How does an antibody hold a surface where small hydrophobic side chains lie beside charged ones and exposed backbone? It has to cover the nonpolar parts without stranding polar groups away from water. That was the problem posed by this site, a set of helices and adjoining loops on a VapC family toxin from a type II toxin-antitoxin system of Acidobacteriota. All structures and outcomes here were computed, and none was checked by experiment.

The target sequence was: MSILLDTHVFIWAIGGENRLSKTARTLLEDPDEIIFLSAASSWEIAIKWSKGALDLPGNPGTFIPEAIAAARISKLSITIRDSCYVADLPFHHKDPFDRLLIAQAQANDLRIFTNDRSFKKYDVDVFWV

The starting antibody Fv was: VH: EVQLVESGGGLIQPGGSLRLSCVVSGFTLSDSFMSWIRQAPGKGLEWVSVIFFFGFSLYADSVKGRFTISRDSSQNTLYLQMNSLRAEDTAVYYCARNNNYIGAWGQGTLVTVSS VL: DIQMTQSPSPLSASVGDRVTITCQASQDIWTNLNWYQQKPGKAPKLLIHDASILEAGVPSRFSGSGSGTDFTFTISSLQPEDIATYYCQQGYSPKTTFGGGTKVEIK

This is the structural model for those sequences.
Amino acid sequence: MSILLDTHVFIWAIGGENRLSKTARTLLEDPDEIIFLSAASSWEIAIKWSKGALDLPGNPGTFIPEAIAAARISKLSITIRDSCYVADLPFHHKDPFDRLLIAQAQANDLRIFTNDRSFKKYDVDVFWV
Amino acid sequence: EVQLVESGGGLIQPGGSLRLSCVVSGFTLSDSFMSWIRQAPGKGLEWVSVIFFFGFSLYADSVKGRFTISRDSSQNTLYLQMNSLRAEDTAVYYCARNNNYIGAWGQGTLVTVSS
Amino acid sequence: DIQMTQSPSPLSASVGDRVTITCQASQDIWTNLNWYQQKPGKAPKLLIHDASILEAGVPSRFSGSGSGTDFTFTISSLQPEDIATYYCQQGYSPKTTFGGGTKVEIK
């Protein structure tokens, strides 16, 4: 089962390593694991960077493609189908980026790597990092 | 106060190896994007490498495959392992903190590659 | 890679002169351009980040402007202590690049 990263898990994987469990780090480093970063996460990162809430060693438009290529992380585009799946989700929380990640995980049969308890309220496979 | 102190430079023959160290203080190394930048004598500044987290680093094409950036957060130390050194690697090597822009530089350590 | 073309190099001027240095990027970098001063035997020092924002403690005679591909650095009234080499640097890519430098000398 392929992995979908929560936005914060991606940031920790590339910048803040002491926040991940040893098991999570082992899985993210495993060359046989297929790991996705959603366009929803890159969008959220770009917003945070533009507001000064996140430091990066470059603009997200160059940094994120460079980082995912070097880390062997696969791109996951947002389809109209993915965005519409959000309509069927229960309202356990209101973060639109998280809700879209959940919809994509359901639509694509992905396991979400996260430390956010809100994800556990949905019908999605969650790996606690 | 932010400080970066490089060491390990010296004279080495072509084909040799050298490891540079950069000891930092005044900030958390594990929360920083750290870079090596070099300057050949009388020349301009050239980016060498940046380290991200977990075995993820970027390198200038001129050093890729020969140099390895690494860090030891418990000792607040950044490293540059330089192998298969060439005359064109002769430069002052600076370590730098690159969070959005390069706001802090060390004083540099000279590497001379000459037979 | 993003190439940075800096001019003039070198530059001679008199104390009190307005000094202008230009920097051109090979592609759109928006405002992700920084300026550094390097005095002989010293590490570079950040003067301006994000094209126009002065670093704390930098004298107001230094300024920067521009966006996209064309950027300008200005010293409004050159002082003797401003003898240095000035570098532009694109911070747009994590594979950052520098201009060739402009050595500013007093006539």
């Amino acid at each position: 089962m392929s992995i979908l990263l929560d936005t914060h898990v991606f940031i920790w994987a590339i910048g803040g390593e002491n926040r991940l469990s040893k098991t999570a780090r082992t899985l993210l480093e495993d060359p046989d694991e297929i790991i996705f970063l959603s366009a929803a996460s890159s969008w959220e990162i770009a917003i945070k960077w533009s507001k000064g809430a996140l430091d990066l060693p470059g603009n997200p438009g160059t940094f994120i493609p460079e980082a995912i290529a070097a880390a062997r992380i696969s791109k996951l585009s947002i389809t109209i189908r993915d965005s519409c799946y959000v309509a069927d989700l229960p309202f356990h929380h209101k973060d639109p980026f998280d809700r879209l990640l959940i919809a994509q995980a359901q639509a694509n049969d992905l396991r979400i790597f996260t430390n956010d308890r809100s994800f556990k309220k949905y019908d999605v496979d969650v790996f606690w990092v | 106060e932010v400080q970066l102190v490089e060491s390990g430079g010296g004279l080495i023959q072509p084909g040799g190896s050298l490891r540079l160290s950069c000891v930092v203080s005044g900030f958390t190394l594990s929360d920083s994007f750290m870079s090596w930048i070099r300057q050949a004598p009388g020349k301009g500044l050239e980016w060498v490498s940046v380290i991200f987290f977990f075995g993820f680093s970027l390198y200038a094409d001129s050093v890729k495959g020969r140099f390895t950036i690494s860090r030891d957060s418990s000792q607040n130390t950044l490293y540059l392992q330089m192998n298969s050194l060439r005359a064109e690697d002769t430069a002052v090597y600076y370590c730098a903190r690159n969070n959005n822009y390069i706001g802090a530089w060390g004083q540099g350590t000279l590497v001379t590659v000459s037979s | 890679d993003i190439q940075m073309t800096q001019s003039p190099s070198p530059l001679s001027a008199s104390v009190g002169d307005r000094v202008t240095i230009t920097c051109q990027a090979s592609q759109d970098i928006w405002t992700n351009l920084n300026w550094y001063q390097q005095k002989p035997g010293k590490a570079p020092k950040l003067l301006i980040h994000d094209a126009s924002i002065l670093e704390a403690g930098v004298p107001s005679r230094f300024s920067g402007s521009g966006s996209g591909t064309d950027f300008t650095f200005t010293i409004s009234s050159l002082q003797p202590e401003d003898i240095a080499t000035y570098y532009c640097q694109q911070g747009y890519s994590p594979k950052t690049t520098f201009g060739g430098g402009t050595k500013v000398e007093i006539k």

Heavy- and light-chain residues carry the prefixes H: and L:, and target residues have none. Numbering runs sequentially along each chain and follows no antibody scheme. Each design was built on, and compared with, the best one so far, called the working design.

The first change was H:N98Y, in CDR-H3, where the asparagine lay against the target's loop residue Pro57. It was predicted to be neutral and was not kept. Tyrosine met the same proline, and added contacts from H:Phe33 to Gly15 and from H:Phe54 to Leu20 and Glu29 brought no net advantage.

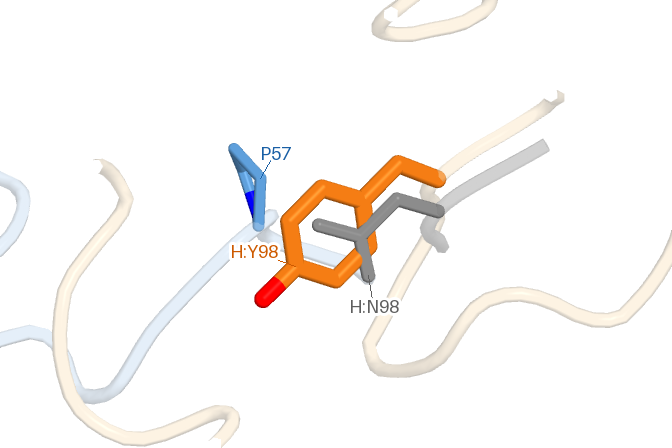
H:N98Y beside Pro57, with the old side chain gray, the new one orange and the target blue, as in all the close-ups. Throughout, dashed lines are the polar contacts of just the one model drawn; the text counts only contacts that most of the models share.

H:N98L placed leucine at the same position beside Pro57. The modelled interaction got weaker. Leucine still reached the proline, but H:Phe33 lost Leu56. Since the larger tyrosine was tolerated, size alone was an unlikely cause; the spot may prefer a flat group with some polarity to a branched hydrocarbon.

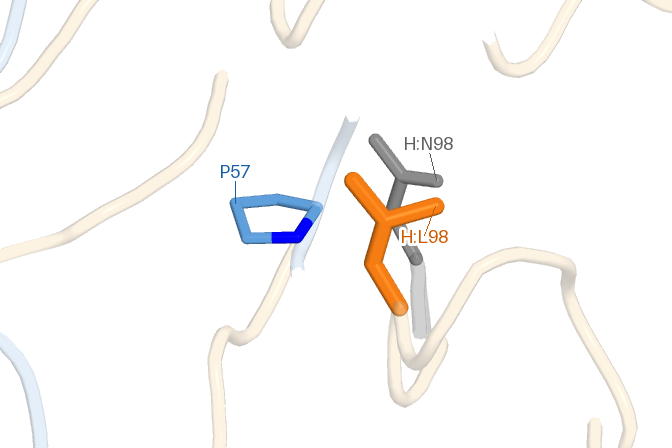
H:N98L beside Pro57.

In CDR-H2, H:F56W enlarged a ring that rested on the helical residues Ala67, Ala70 and Ala71. The calculation was indifferent, and the change was dropped. Tryptophan kept Ala71 and reached Ala13 but left the other alanines, apparently trading one small nonpolar surface for another.

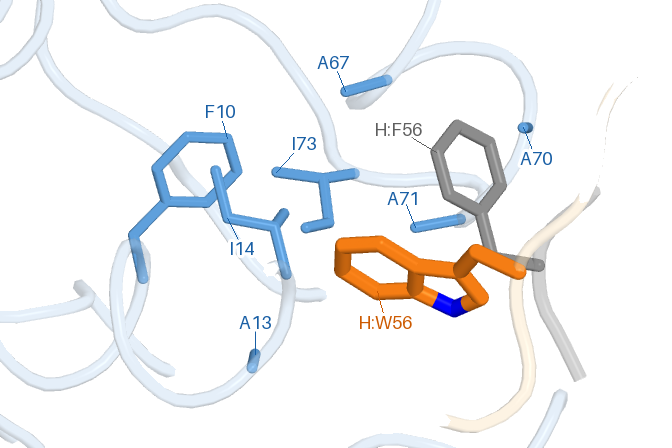
H:F56W among Ala13, Ala67, Ala70, Ala71 and their neighbors.

H:F56V instead put a small branched side chain on that alanine patch. This was predicted to be beneficial and became the working design. Valine held Ala70 and Ala71, while H:Phe33 gained Ile14. Alanines make a shallow surface, and a compact side chain may have let the neighboring loops settle closer than either ring allowed.

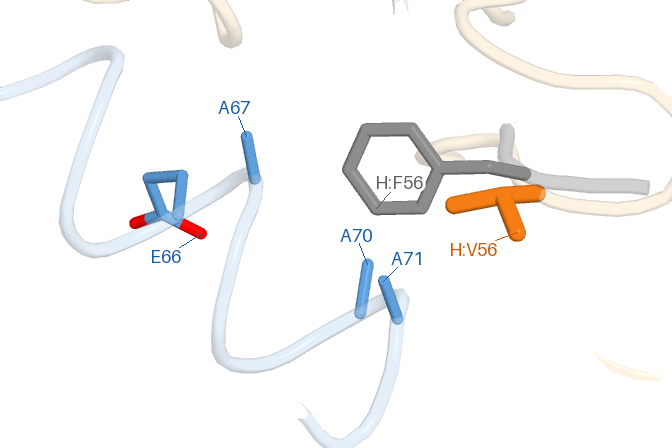
H:F56V facing Ala67, Ala70 and Ala71.

Next came H:F52L, at a phenylalanine that by then touched Phe63 and Ala67. The modelled interaction got stronger, and the leucine was carried forward. It kept both partners, although the salt bridge from H:Asp31 to Arg19 disappeared. The contacts do not explain the gain, though leucine may simply have fitted this nonpolar spot more comfortably.

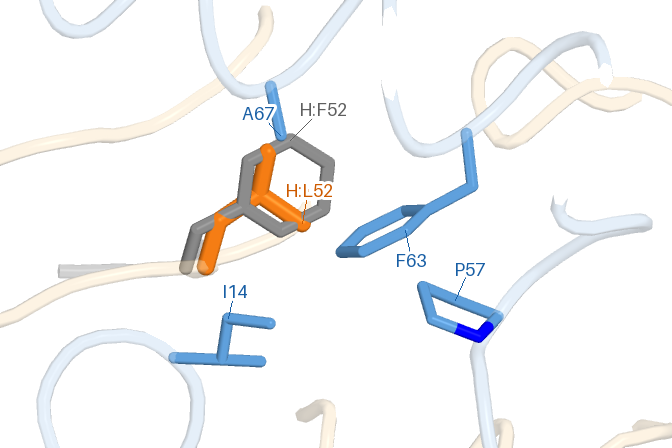
H:F52L near Ile14, Pro57, Phe63 and Ala67.

A light-chain design combined L:N32L, L:Y92L and L:P94M. L:Asn32 had only grazed Trp49 and Asn59, L:Tyr92 lay against Asn59 and Thr62 and hydrogen-bonded to them through its backbone, and L:Pro94 touched Thr62, Phe63 and Glu66. The set was disfavored by the calculation. L:Leu32 made firmer contact, L:Met94 spread to Pro57 and Ala67, and Glu66 gained hydrogen bonds. However, positions 92 and 94 both lost Thr62, H:Leu52 lost Phe63, H:Phe54 lost Glu17, and the salt bridge from L:Lys95 to Glu66 broke. These losses perhaps outweighed the gains, but no single change could be blamed.

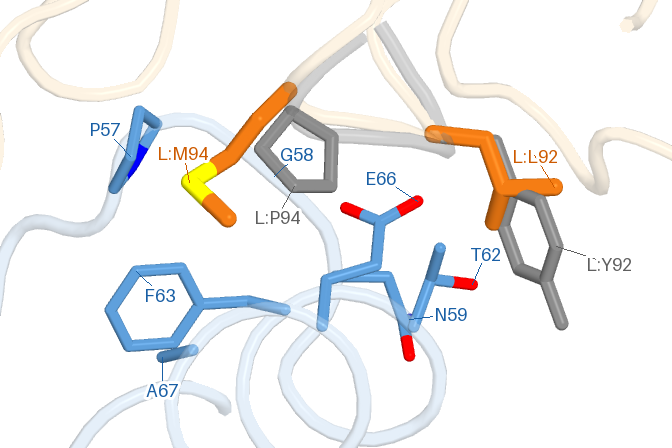
L:P94M and L:Y92L near Asn59, Thr62, Phe63 and Glu66.

H:N100G removed a CDR-H3 side chain that hydrogen-bonded to Trp49, Asp55 and the backbone of Leu56. The change was predicted to be deleterious. Only the main-chain hydrogen bond to Leu56 survived there, and L:Lys95 lost its salt bridge. An amide can both donate and accept hydrogen bonds, which probably suited this cluster of polar groups; glycine offered no substitute and may also have loosened the loop.

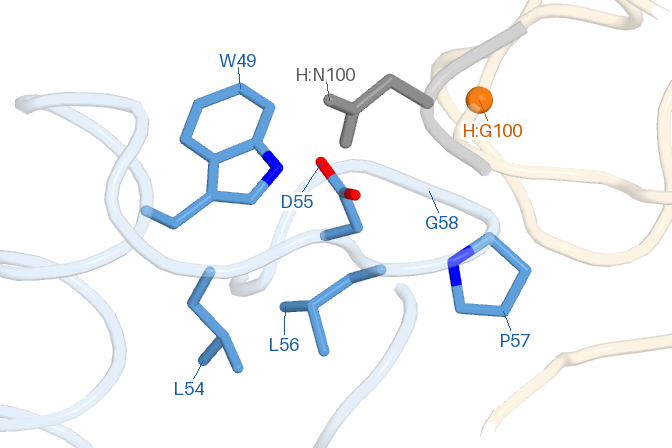
H:N100G beside Trp49, Asp55 and Leu56.

In CDR-H1, H:D31E lengthened an acidic residue that only brushed Gly15. The modelled interaction stayed about the same, so aspartate remained. Glutamate came within marginal reach of Arg19 as well, probably too loosely for the opposite charges to matter.

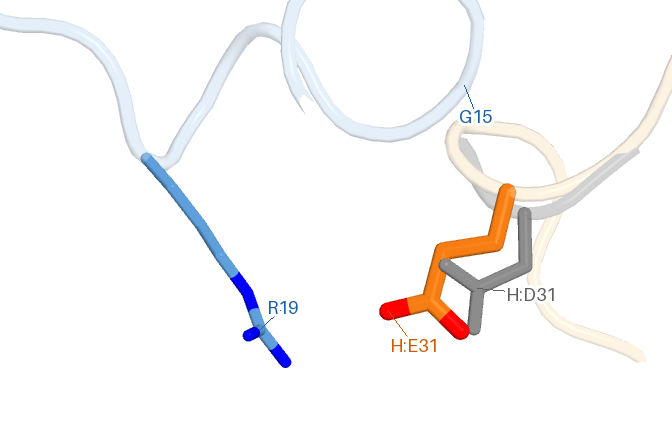
H:D31E near Gly15 and Arg19.

Another design joined H:F33R, H:F54Y and L:Y92K. H:Phe33 had sat among Ile14, Leu56, Pro57 and Phe63, H:Phe54 against Glu17, Arg25 and Glu29, and L:Tyr92 against Asn59 and Thr62. The calculation strongly disfavored the combination. The antibody could not be placed reliably, so no new contacts could be read. Burying arginine among nonpolar residues was a plausible cause, though this design did not isolate it.

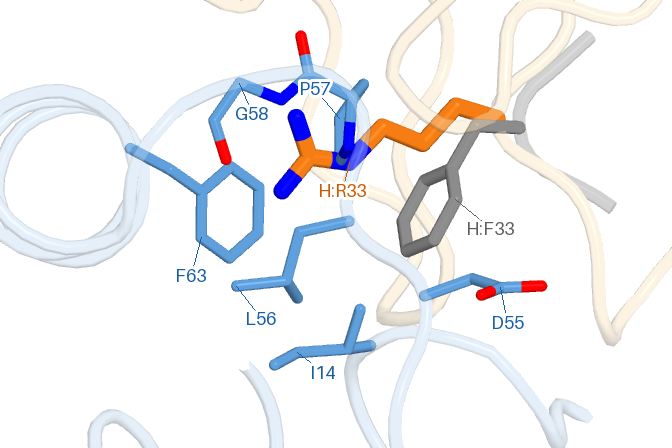
H:F33R laid onto the working design's pose, near Ile14, Leu56, Pro57 and Phe63.

L:Y92F took only the hydroxyl from the tyrosine beside Asn59 and Thr62. This was predicted to be neutral and was not adopted. Phenylalanine preserved the packing and the backbone hydrogen bonds, suggesting that the hydroxyl contributed little.

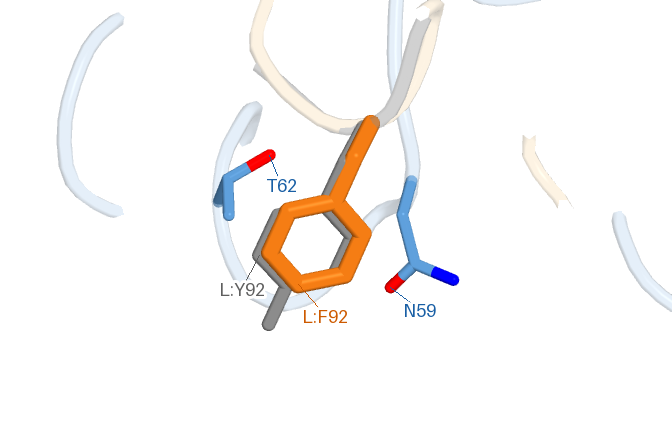
L:Y92F beside Asn59 and Thr62.

With H:F54V, valine replaced the ring lying against Glu17, Arg25 and Glu29. The calculation favored neither version, and the working design stood. Valine gave up Arg25, kept the glutamates and formed a main-chain hydrogen bond with Ala13, while H:Asp31 regained Arg19. This charged patch seemed to have no particular need for an aromatic ring.

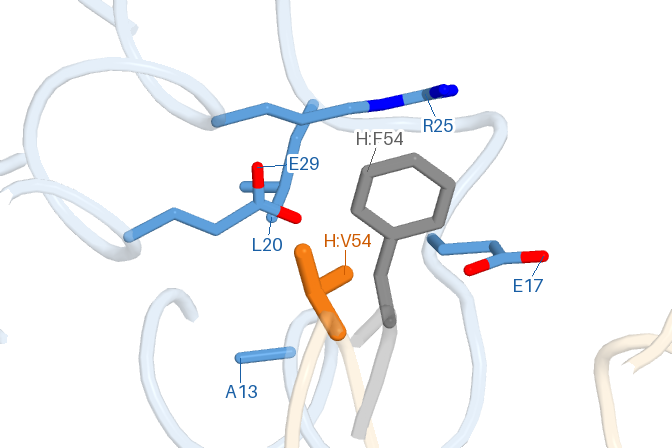
H:F54V near Ala13, Glu17, Arg25 and Glu29.

Its neighbor was changed by H:F53I, replacing a ring that spanned Phe10, Ala13, Ile14, Ala67 and Ala71. The modelled interaction got weaker. Isoleucine retained only Ala13 and Ile14, so it probably surrendered nonpolar contact without supplying any polar interaction in return.

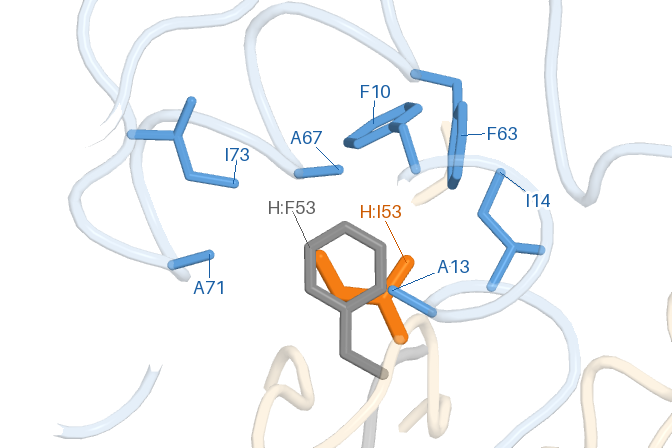
H:F53I among Phe10, Ala13, Ile14, Ala67 and Ala71.

H:F33H exchanged the phenyl ring amid Ile14, Leu56, Pro57 and Phe63 for an imidazole. It was predicted to be strongly deleterious, and no dependable arrangement of the complex emerged. Histidine is aromatic but smaller and more polar, and its nitrogens would find few partners here. This single change pointed to a need for hydrophobicity at H:33, consistent with the earlier arginine design.

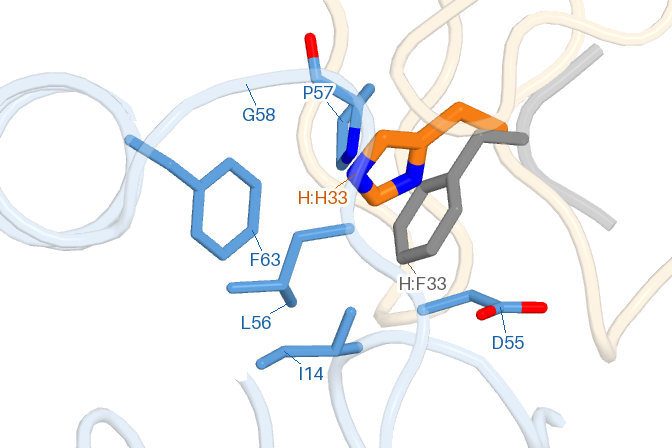
H:F33H laid onto the working design's pose, near Ile14, Leu56, Pro57 and Phe63.

H:F53S, H:F54S and H:N99T were then made together. The first replaced the ring reaching from Phe10 to Ala71, the second the ring against Glu17, Arg25 and Glu29, and the third an asparagine touching Asp55. The calculation favored this set, and it became the working design. H:Ser53 hydrogen-bonded to the backbone of Ala13 and touched Ile14 and Glu17, H:Ser54 bonded to Glu17 through both side chain and backbone, and H:Thr99 stayed on Asp55. Elsewhere, H:Leu58 gained Glu66, H:Phe33 exchanged Leu56 for Gly15, and H:Asn100 lost its main-chain bond to Leu56. Unlike isoleucine, the serines may have repaid lost packing with hydrogen bonds, though the credit could not be divided among the changes.

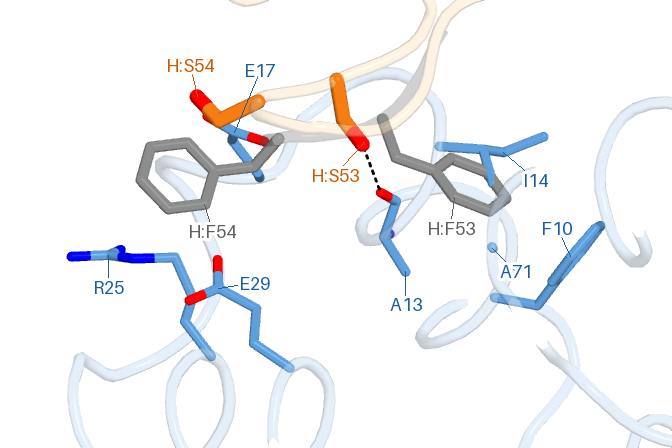
H:F53S and H:F54S near Ala13, Ile14 and Glu17.

In CDR-L3, L:G91V added a side chain to a glycine that lay just within reach of Gly58 and Asn59. The modelled interaction got much weaker. Valine made no firmer contact, and the salt bridge from L:Lys95 to Glu66 was lost. The direct contacts do not account for so large an effect; the loop may have needed glycine's small size or backbone freedom.

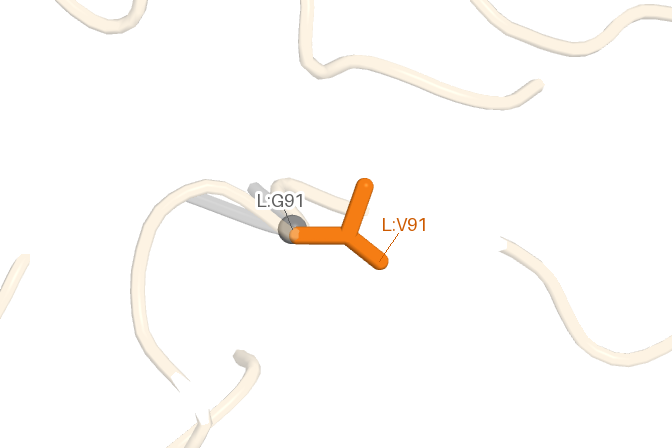
L:G91V, with no target residue close enough to be drawn.

H:Y101K altered a CDR-H3 tyrosine that had no persistent contact with the target. It was predicted to be deleterious. Lysine found no steady partner either, but the adjacent H:Asn100 lost its bonds to Trp49 and Asp55, despite regaining the main-chain bond to Leu56. Some added packing by H:Phe33 and H:Leu52 did not compensate. The tyrosine may have helped hold its neighbor in position.

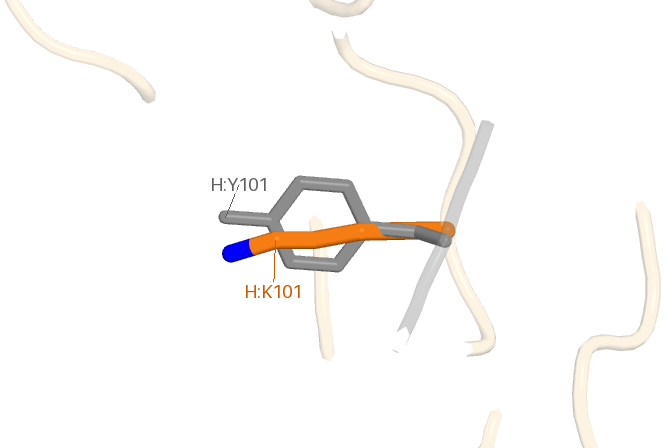
H:Y101K, with no target residue close enough to be drawn.

The best design overall therefore carried H:F52L, H:F53S, H:F54S, H:F56V and H:N99T. Its predicted interaction was much stronger than that of the starting antibody, and its interface was modelled with confidence.

Its sequence was: VH: EVQLVESGGGLIQPGGSLRLSCVVSGFTLSDSFMSWIRQAPGKGLEWVSVILSSGVSLYADSVKGRFTISRDSSQNTLYLQMNSLRAEDTAVYYCARNTNYIGAWGQGTLVTVSS VL: DIQMTQSPSPLSASVGDRVTITCQASQDIWTNLNWYQQKPGKAPKLLIHDASILEAGVPSRFSGSGSGTDFTFTISSLQPEDIATYYCQQGYSPKTTFGGGTKVEIK

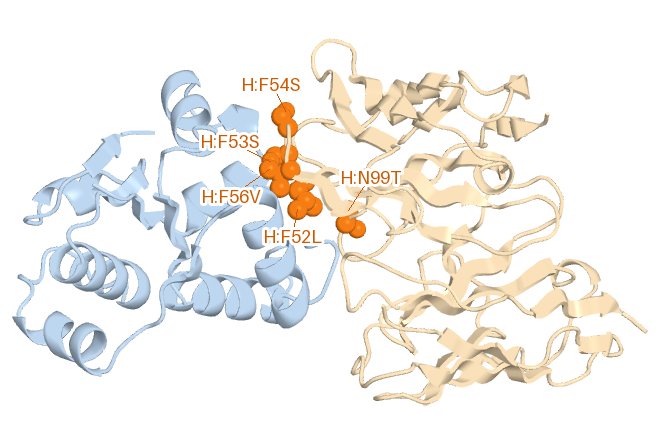
The whole final complex, with the target pale blue, the binder pale orange and the side chains that differ from the start as orange spheres.

Against this target, the predictions favored a nonpolar center surrounded by well-placed polar groups. The center called for a hydrophobic ring at H:33 against Pro57 and Phe63, with compact aliphatic residues at H:52, on Phe63 and Ala67, and at H:56, on Ala70 and Ala71. Around it, the amide of H:Asn100 served Trp49, Asp55 and the Leu56 backbone, while serines at H:53 and H:54, favored as a set with H:Thr99, served Ala13 and Glu17. The light chain contributed an aromatic residue at L:92 along Asn59 and Thr62, with L:Pro94 and L:Lys95 meeting Glu66.

The calculations argued against polar or charged residues at H:33, leucine at H:98, isoleucine at H:53 and removal of the H:100 side chain. They also favored leaving L:Gly91 and H:Tyr101 in place, since both appeared to support the interface while making little or no contact themselves.